# Fitting a minibinder to argininosuccinate synthase

How does a small helical protein hold on to a surface where greasy and charged side chains sit side by side? Covering the hydrocarbon is favorable, but every charge covered along with it loses water and needs a partner in return. That is the problem posed by this largely helical site on argininosuccinate synthase from Syntrophus. All the structures and effects here come from computer prediction, and real binding may differ.

The target sequence: MTKKKYRAVALYSGGVDSTVAPLLALEDLGLQREEMLLLYVDLGGFVNRKSRAEQRAKVLGLDFTALDGRADFARNFLSEAIRMNGSYWGYPLITPLSRAYIVEAAAAYLTFEGGETRYLINGCTRYQNTRYRIEKHCTLHPHFVAVTPFKYRNLTRQDKIEILQHYGMTPGKSAGIAEDENLWGRALEGGPLNDLEDVEAKGVFHVTQDFRSSSLEPDRITLRFDEGLPVAINGTSMPLHELIEHCALTGAKHGVGRIVVFEDTIPELGYKERGVYESPASAILYSAHQFLEDAVFTLSERKLKRQMDQQWAEIVYRGGWFDADRRELSGLARSFQTKLSGDVTLEVFLGHVRIMNAVVPNCGILGPQAIAGHD

Our starting binder, 68 residues long: SKEELIKRVDELKDEMYDKVSKGQAASAEQERDLMKQIVLYNHDLDKLDEMSEEELREFIKEAEKVLS

Predicted starting complex, target first:
Amino acid sequence: MTKKKYRAVALYSGGVDSTVAPLLALEDLGLQREEMLLLYVDLGGFVNRKSRAEQRAKVLGLDFTALDGRADFARNFLSEAIRMNGSYWGYPLITPLSRAYIVEAAAAYLTFEGGETRYLINGCTRYQNTRYRIEKHCTLHPHFVAVTPFKYRNLTRQDKIEILQHYGMTPGKSAGIAEDENLWGRALEGGPLNDLEDVEAKGVFHVTQDFRSSSLEPDRITLRFDEGLPVAINGTSMPLHELIEHCALTGAKHGVGRIVVFEDTIPELGYKERGVYESPASAILYSAHQFLEDAVFTLSERKLKRQMDQQWAEIVYRGGWFDADRRELSGLARSFQTKLSGDVTLEVFLGHVRIMNAVVPNCGILGPQAIAGHD
Amino acid sequence: SKEELIKRVDELKDEMYDKVSKGQAASAEQERDLMKQIVLYNHDLDKLDEMSEEELREFIKEAEKVLS
């Protein structure tokens, strides 16, 4: 491969913020257009923006590449989330799980030899956690600097729209709520969501059905697990990212996976935000995985594993994917998972996931019939 | 031959995938370097037949370096 030497990579979706941010960064950093690459990282989700992003990159006169990261994201990150029942106080870590991969993917298109500064351009507005995680992961590379133009520039959304319109682009709709999505779900953030007058936030969900009007035909799925990971669905083996997509679509159809929580975004200061998420795949997969753990683990193992899961989730939430303790917890979790195998059949219906039956070879002792005297 | 080089690239890709997915990277730095090489492999996946022998050898050299 002949790789063009770029000084900057911009995370690019073709949206308003991701289009304006690279243009501002060219000016702010004194870069020529040839020195910047627009990178679309496909981590899945319900909407694919690759075609829009590519077309708009051509209009901007900037180099563009798309990376299909779905298989890598699932294999290396979501697999651990499944094994660790990854949940930060109810939040299944949709965007925290992705940031290490996205930064490493961007770095792969840059050359850091010679000590020259290289830039990661992002269109983050004011969300501290998303920006902090990108910044933290960039610091793991010498001379790699996260650049967030909207941190320093006061542009209204109308200002950004006028810039897009100068290039003949029609902006997408926004309700003042930032959204991000990948294979694991959809995360919603924004000031209007913090209004406790409307806790349910029903009007912002659009990938999951309202369970009150969802399908009246239940879906039944059988997940085969091997070493704590699902490897087949309804008798068909498939790559993990495809299996997750199947679970996501099934759950969304039935209104499964709507999450409204308080998120402790800066716990040292007591700061909270409303966490509003759609994660139908994690709802299905965590239900099945936790059932298997409960069937297989002794009580002592269950207690220890739960503590490990909580610590792992906190480290991931803080952007610590490459921290030594996260890596050690993941290794220990793999040891726990070697005996986790079996088939779990679930019913997905009216906003709920229910375990219907299972075959669990390493299940603990059952059997009122096998334990005479106890009956 | 070019066919042999492509076969070697695929073998190295499988080794890199295994090392990351099984948690066998010796350090966080090796884990990051492996992830970057996997990204580069995925970028070129549909283009292996179009790559020159020199380009294939450079990819092999970098992958072997990261794995060592």

The binder's second helix lies across the target's Tyr101, Glu104, Ala108 and Phe322. Its first helix meets the target's Asp72 and Arg75, and the connecting loop passes the target's Arg327. Each mutant is built on, and compared with, the working design, meaning the best one so far. Substitutions are always in the binder.

## 1. E31Q and L40E

Together, E31Q and L40E make a far poorer predicted binder. Both sit in helix 2, where Glu31 forms salt bridges with the target's Arg326 and Arg327, and Leu40 rests on its Ala108. We remove one charge and introduce another, and the mutant has no reliable bound structure. The pair cannot tell us which change matters.

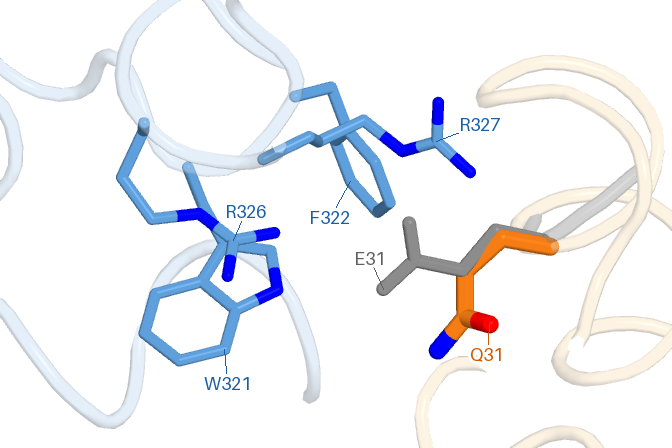
E31Q, laid onto the earlier design's pose near Trp321, Phe322, Arg326 and Arg327, with the old side chain gray, the new one orange and target residues blue. Each close-up shows one of several predicted models, with close polar atoms joined by dashes; the text goes by what most predictions agree on, which may be fewer bonds.

## 2. L40E

L40E alone ranks far worse, again without a dependable placement. Leucine covers the methyl group of the target's Ala108, which presumably offers a carboxylate nothing in exchange for lost water. This substitution could account for the previous result, so the cost of E31Q remains unknown.

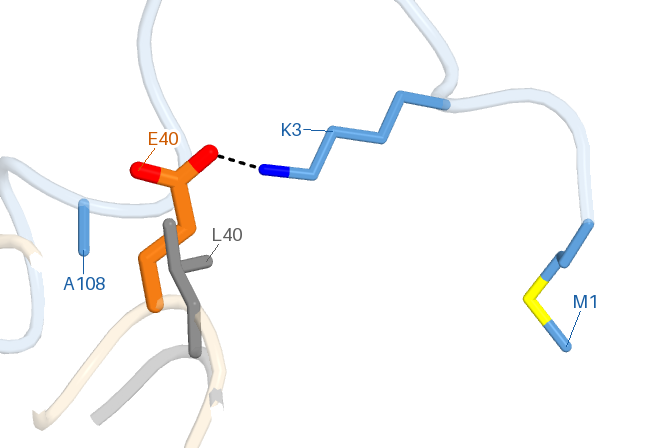
L40E beside the target's Met1, Lys3 and Ala108.

## 3. A26L and E55L

With A26L and E55L, the modelled interface deteriorates sharply. Ala26, in the loop, only grazes the target's Arg327, while Glu55, in helix 3, brushes its Met1 and Thr2. Such marginal contacts do not explain why the mutant cannot be placed with confidence.

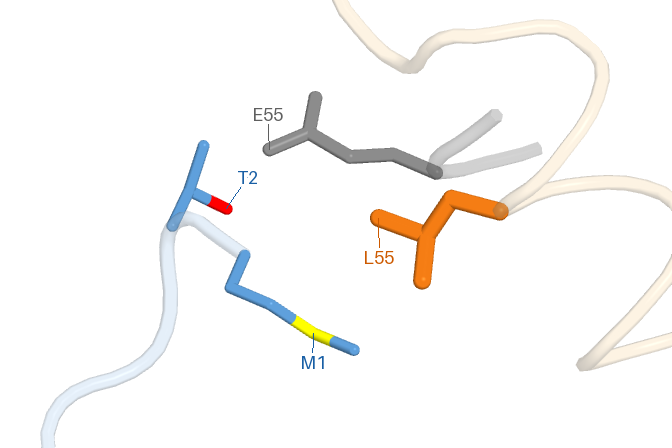
E55L near the target's Met1 and Thr2.

## 4. A28D

A28D is predicted to diminish binding greatly. Ala28, early in helix 2, nestles against the target's Phe322 and Arg327. No convincing complex emerges with aspartate, so we can only infer that a charge sits badly against the aromatic ring, even with an arginine nearby.

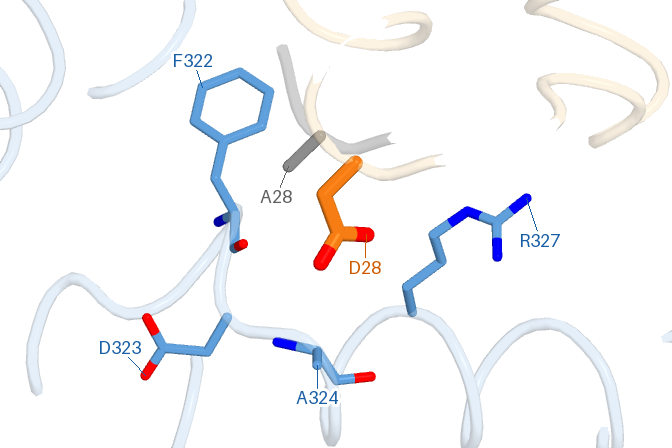
A28D among the target's Phe322, Asp323, Ala324 and Arg327.

## 5. A26M and D44F

The predicted effect of A26M with D44F is strongly negative. Loop residue Ala26 hardly reaches the target's Arg327, and Asp44 in helix 2 leans on its Met1. Both become larger and greasier, and the binding mode becomes uncertain. Enlarging position 26 has now accompanied two large setbacks, though never on its own.

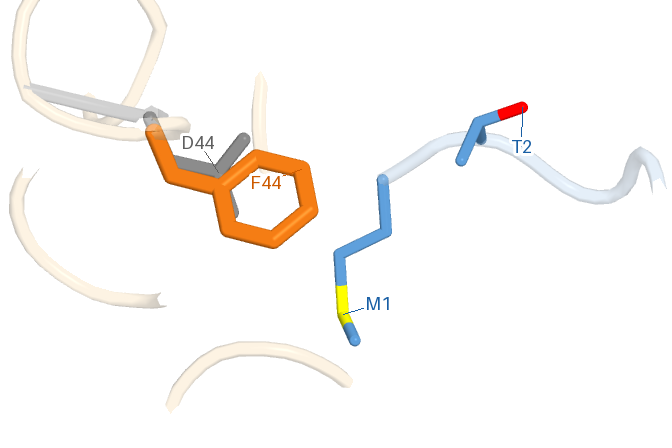
D44F next to the target's Met1 and Thr2.

## 6. Y17F

Y17F ranks about the same, so we keep the starting design. In helix 1, Tyr17 hydrogen-bonds to the target's Asp72 and lies against its Arg75. Phenylalanine retains the ring contact but loses the bond, while the binder's Asp44 gains one to the backbone of the target's Met1. The hydroxyl appears dispensable.

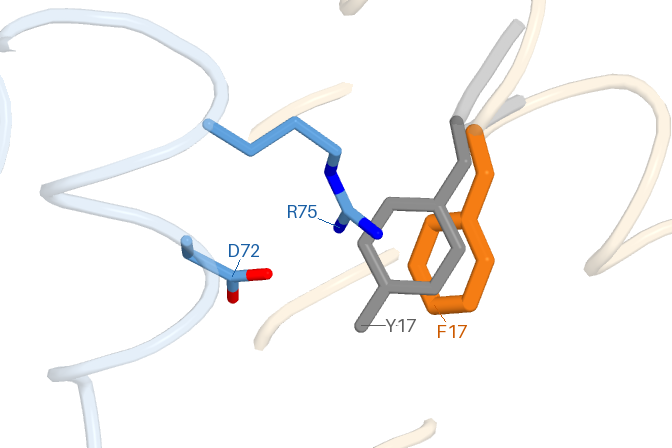
Y17F with the target's Asp72 and Arg75.

## 7. S27W

S27W is a much poorer predicted binder. Ser27, in the loop, hydrogen-bonds through its backbone to the target's Arg327. Tryptophan has the same backbone atoms, yet yields no trustworthy arrangement. Perhaps its bulk crowds the target or reshapes the loop.

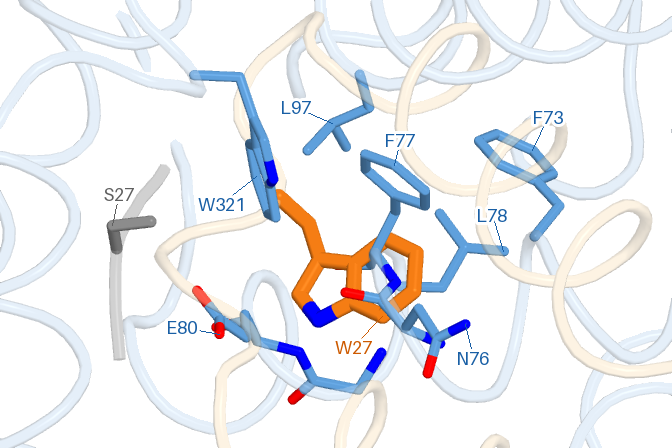
S27W, laid onto the earlier design's pose, with target residues including Phe73, Asn76, Phe77 and Trp321.

## 8. Y17W and D44N

Y17W with D44N ranks better, and this mutant becomes the working design. Trp17 lies against the target's Arg75 as tyrosine did, though without the hydrogen bond to Asp72 in this model. Asn44 keeps aspartate's contact with the target's Met1. A broader ring may suit arginine's flat, charged group, or shedding a negative charge may help; we cannot separate the two.

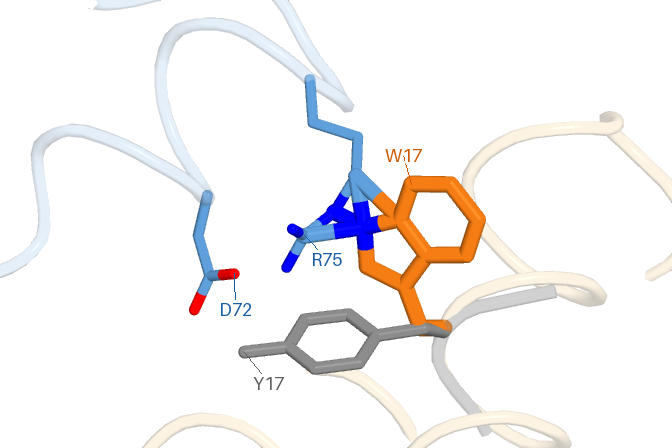
Y17W alongside the target's Asp72 and Arg75.

## 9. K36R

K36R is predicted to boost binding, and we carry it forward. Lys36, in the middle of helix 2, runs along the target's Glu104, Ala107, Ala108 and His141. Arginine preserves those contacts and adds a salt bridge to Glu104, while the binder's Met35 now also reaches the target's Tyr101. The charge is unchanged, so the gain probably reflects arginine's reach and its forked end, which suits a carboxylate.

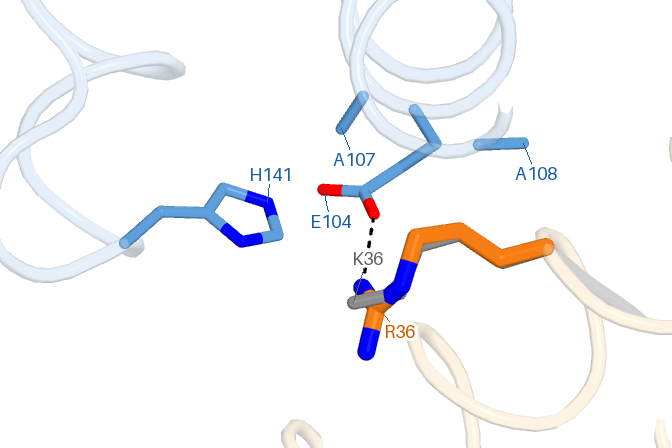
K36R with the target's Glu104, Ala107, Ala108 and His141.

## 10. K22R and M35T

The modelled interface deteriorates with K22R and M35T. At position 22 in helix 1, either side chain just skims the target's Arg334. Met35 in helix 2, however, spans the target's Phe77, Tyr101, Glu104 and Phe322, and the shorter threonine loses both phenylalanines. The binder's Ser21 also gives up a hydrogen bond to Arg75, and Ala28 its contact with Arg327, although Trp17 now touches Asp72. Lost aromatic packing is the likelier cause, but it is not isolated.

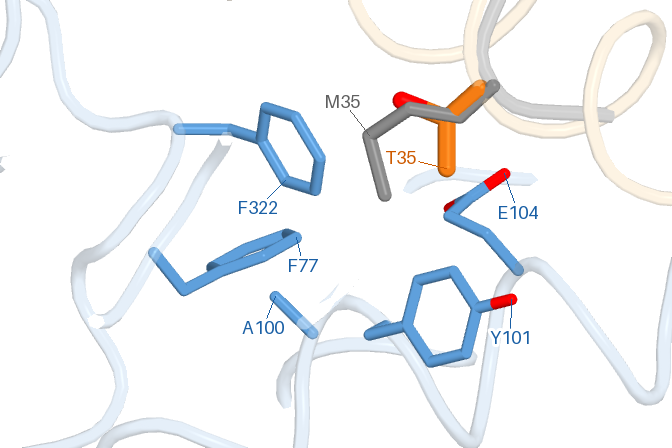
M35T amid the target's Phe77, Ala100, Tyr101, Glu104 and Phe322.

## 11. N44S

The predicted effect of N44S is neutral, and Asn44 stays. In the working design it now makes only glancing contact with the target's Met1, as does serine. This edge of the interface seems indifferent to which of these small polar residues we supply.

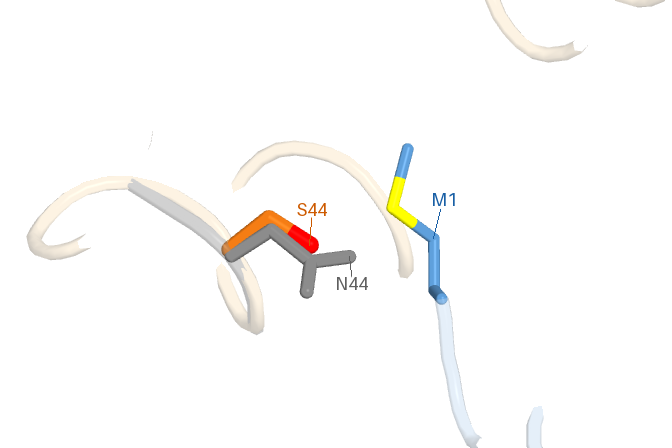
N44S near the target's Met1.

## 12. N42D

N42D ranks far worse. Asn42 in helix 2 hydrogen-bonds to the target's Asp72. Aspartate has nearly the same shape, but cannot donate that bond and puts one negative charge beside another. The binder's Met35 also loses the target's Tyr101, and Arg36 loses His141, suggesting that the repulsion unsettles packing along the helix.

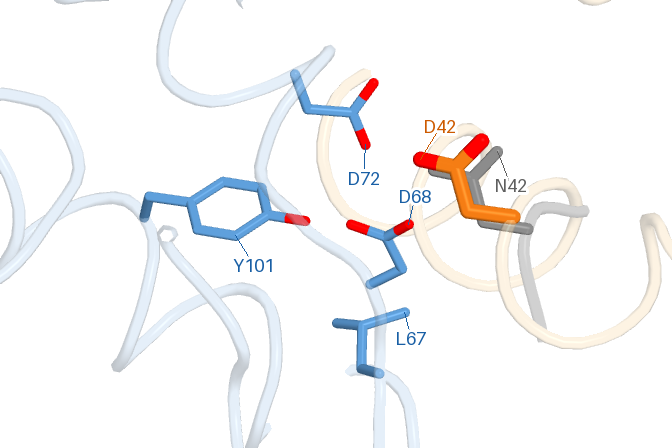
N42D facing the target's Leu67, Asp68, Asp72 and Tyr101.

## 13. A28P and E55D

A28P with E55D leaves predicted binding essentially unchanged, and neither is kept. Pro28 meets the target's Phe322 and Arg327 just as alanine does, plausibly because it is compact, nonpolar and well tolerated at the start of a helix. Asp55 lacks glutamate's faint contact with the target's Met1 and Thr2. The binder's Glu31 loses its salt bridge to Arg326, with no evident net cost.

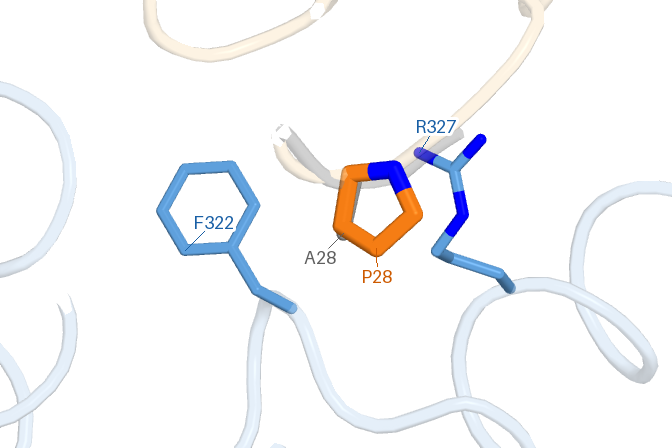
A28P against the target's Phe322 and Arg327.

## 14. R32Y

R32Y is predicted to diminish binding severely. Arg32 in helix 2 stretches along the target's Glu104, Leu140 and Phe322, whereas tyrosine leaves the complex poorly defined. A rigid ring may be unable to follow that flexible chain's path, and it also removes a positive charge near Glu104.

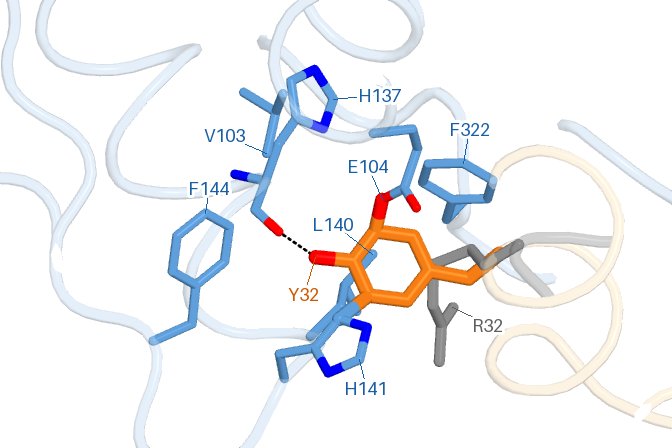
R32Y with target residues including Glu104, Leu140, His141 and Phe322.

## 15. A28F and I38L

Combining A28F and I38L gives a far poorer predicted binder. Phe28 still touches the target's Phe322 but loses Arg327, while position 38 in helix 2 stays at the fringe of Asp72. The binder's Glu31 loses its hydrogen bond to the target's Trp321, and Arg36 its contact with His141. The large ring may wedge the helix away, though I38L could contribute.

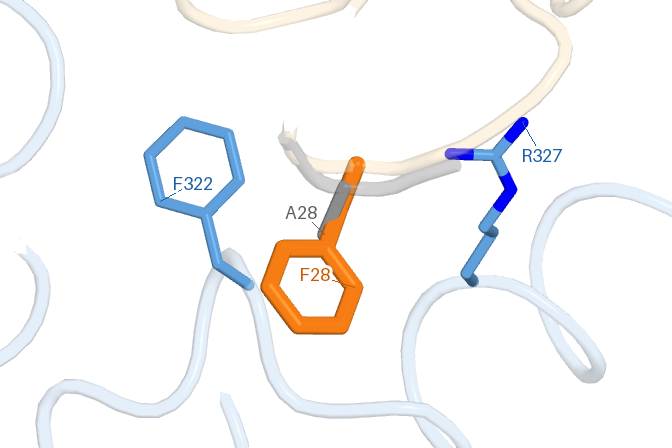
A28F beside the target's Phe322 and Arg327.

## What this target wants

The best design is mutant 9, carrying Y17W, K36R and D44N: SKEELIKRVDELKDEMWDKVSKGQAASAEQERDLMRQIVLYNHNLDKLDEMSEEELREFIKEAEKVLS

It ranks far better than the start, and its interface is predicted with confidence. In this model, Trp17 also hydrogen-bonds to the target's Asp72, and the binder's Asp18 forms a salt bridge with Arg75.

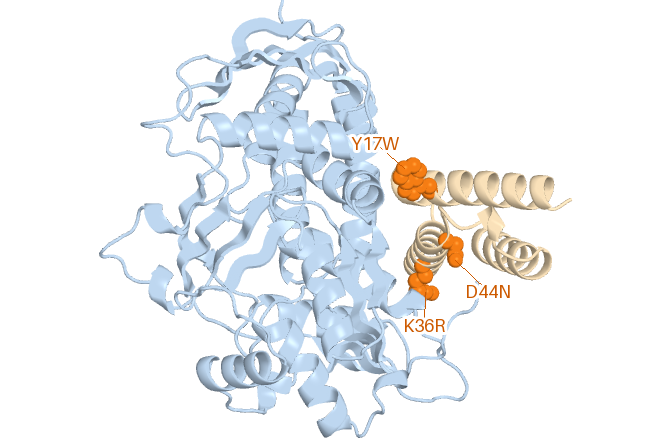
The final complex, with the target pale blue, the binder pale orange and side chains that differ from the start as orange spheres.

The predictions favor a binder whose second helix matches nonpolar patches with nonpolar side chains: Met35 among the target's aromatic rings, Leu40 on Ala108, and a compact alanine or proline at 28. Beside the target's Glu104, they favor arginine at both 32 and 36. Its Asp72 calls for a neutral hydrogen-bond donor such as Asn42, and its Arg75 takes an aromatic ring at 17, tryptophan in the best design.

The binder's Val39 adds packing on Tyr101 and its neighbors, His43 bonds to Tyr109, and Glu31 pairs with Arg326 and Arg327, although none of these is tested alone. The loop backbone also holds Arg327, while position 44 accepts small polar residues.

The predictions disfavor acidic side chains at 28, 40 and 42, tryptophan at 27 and tyrosine at 32. With less certainty, because the substitutions come in pairs, they also argue against shortening Met35 or adding bulk at 26 and 28.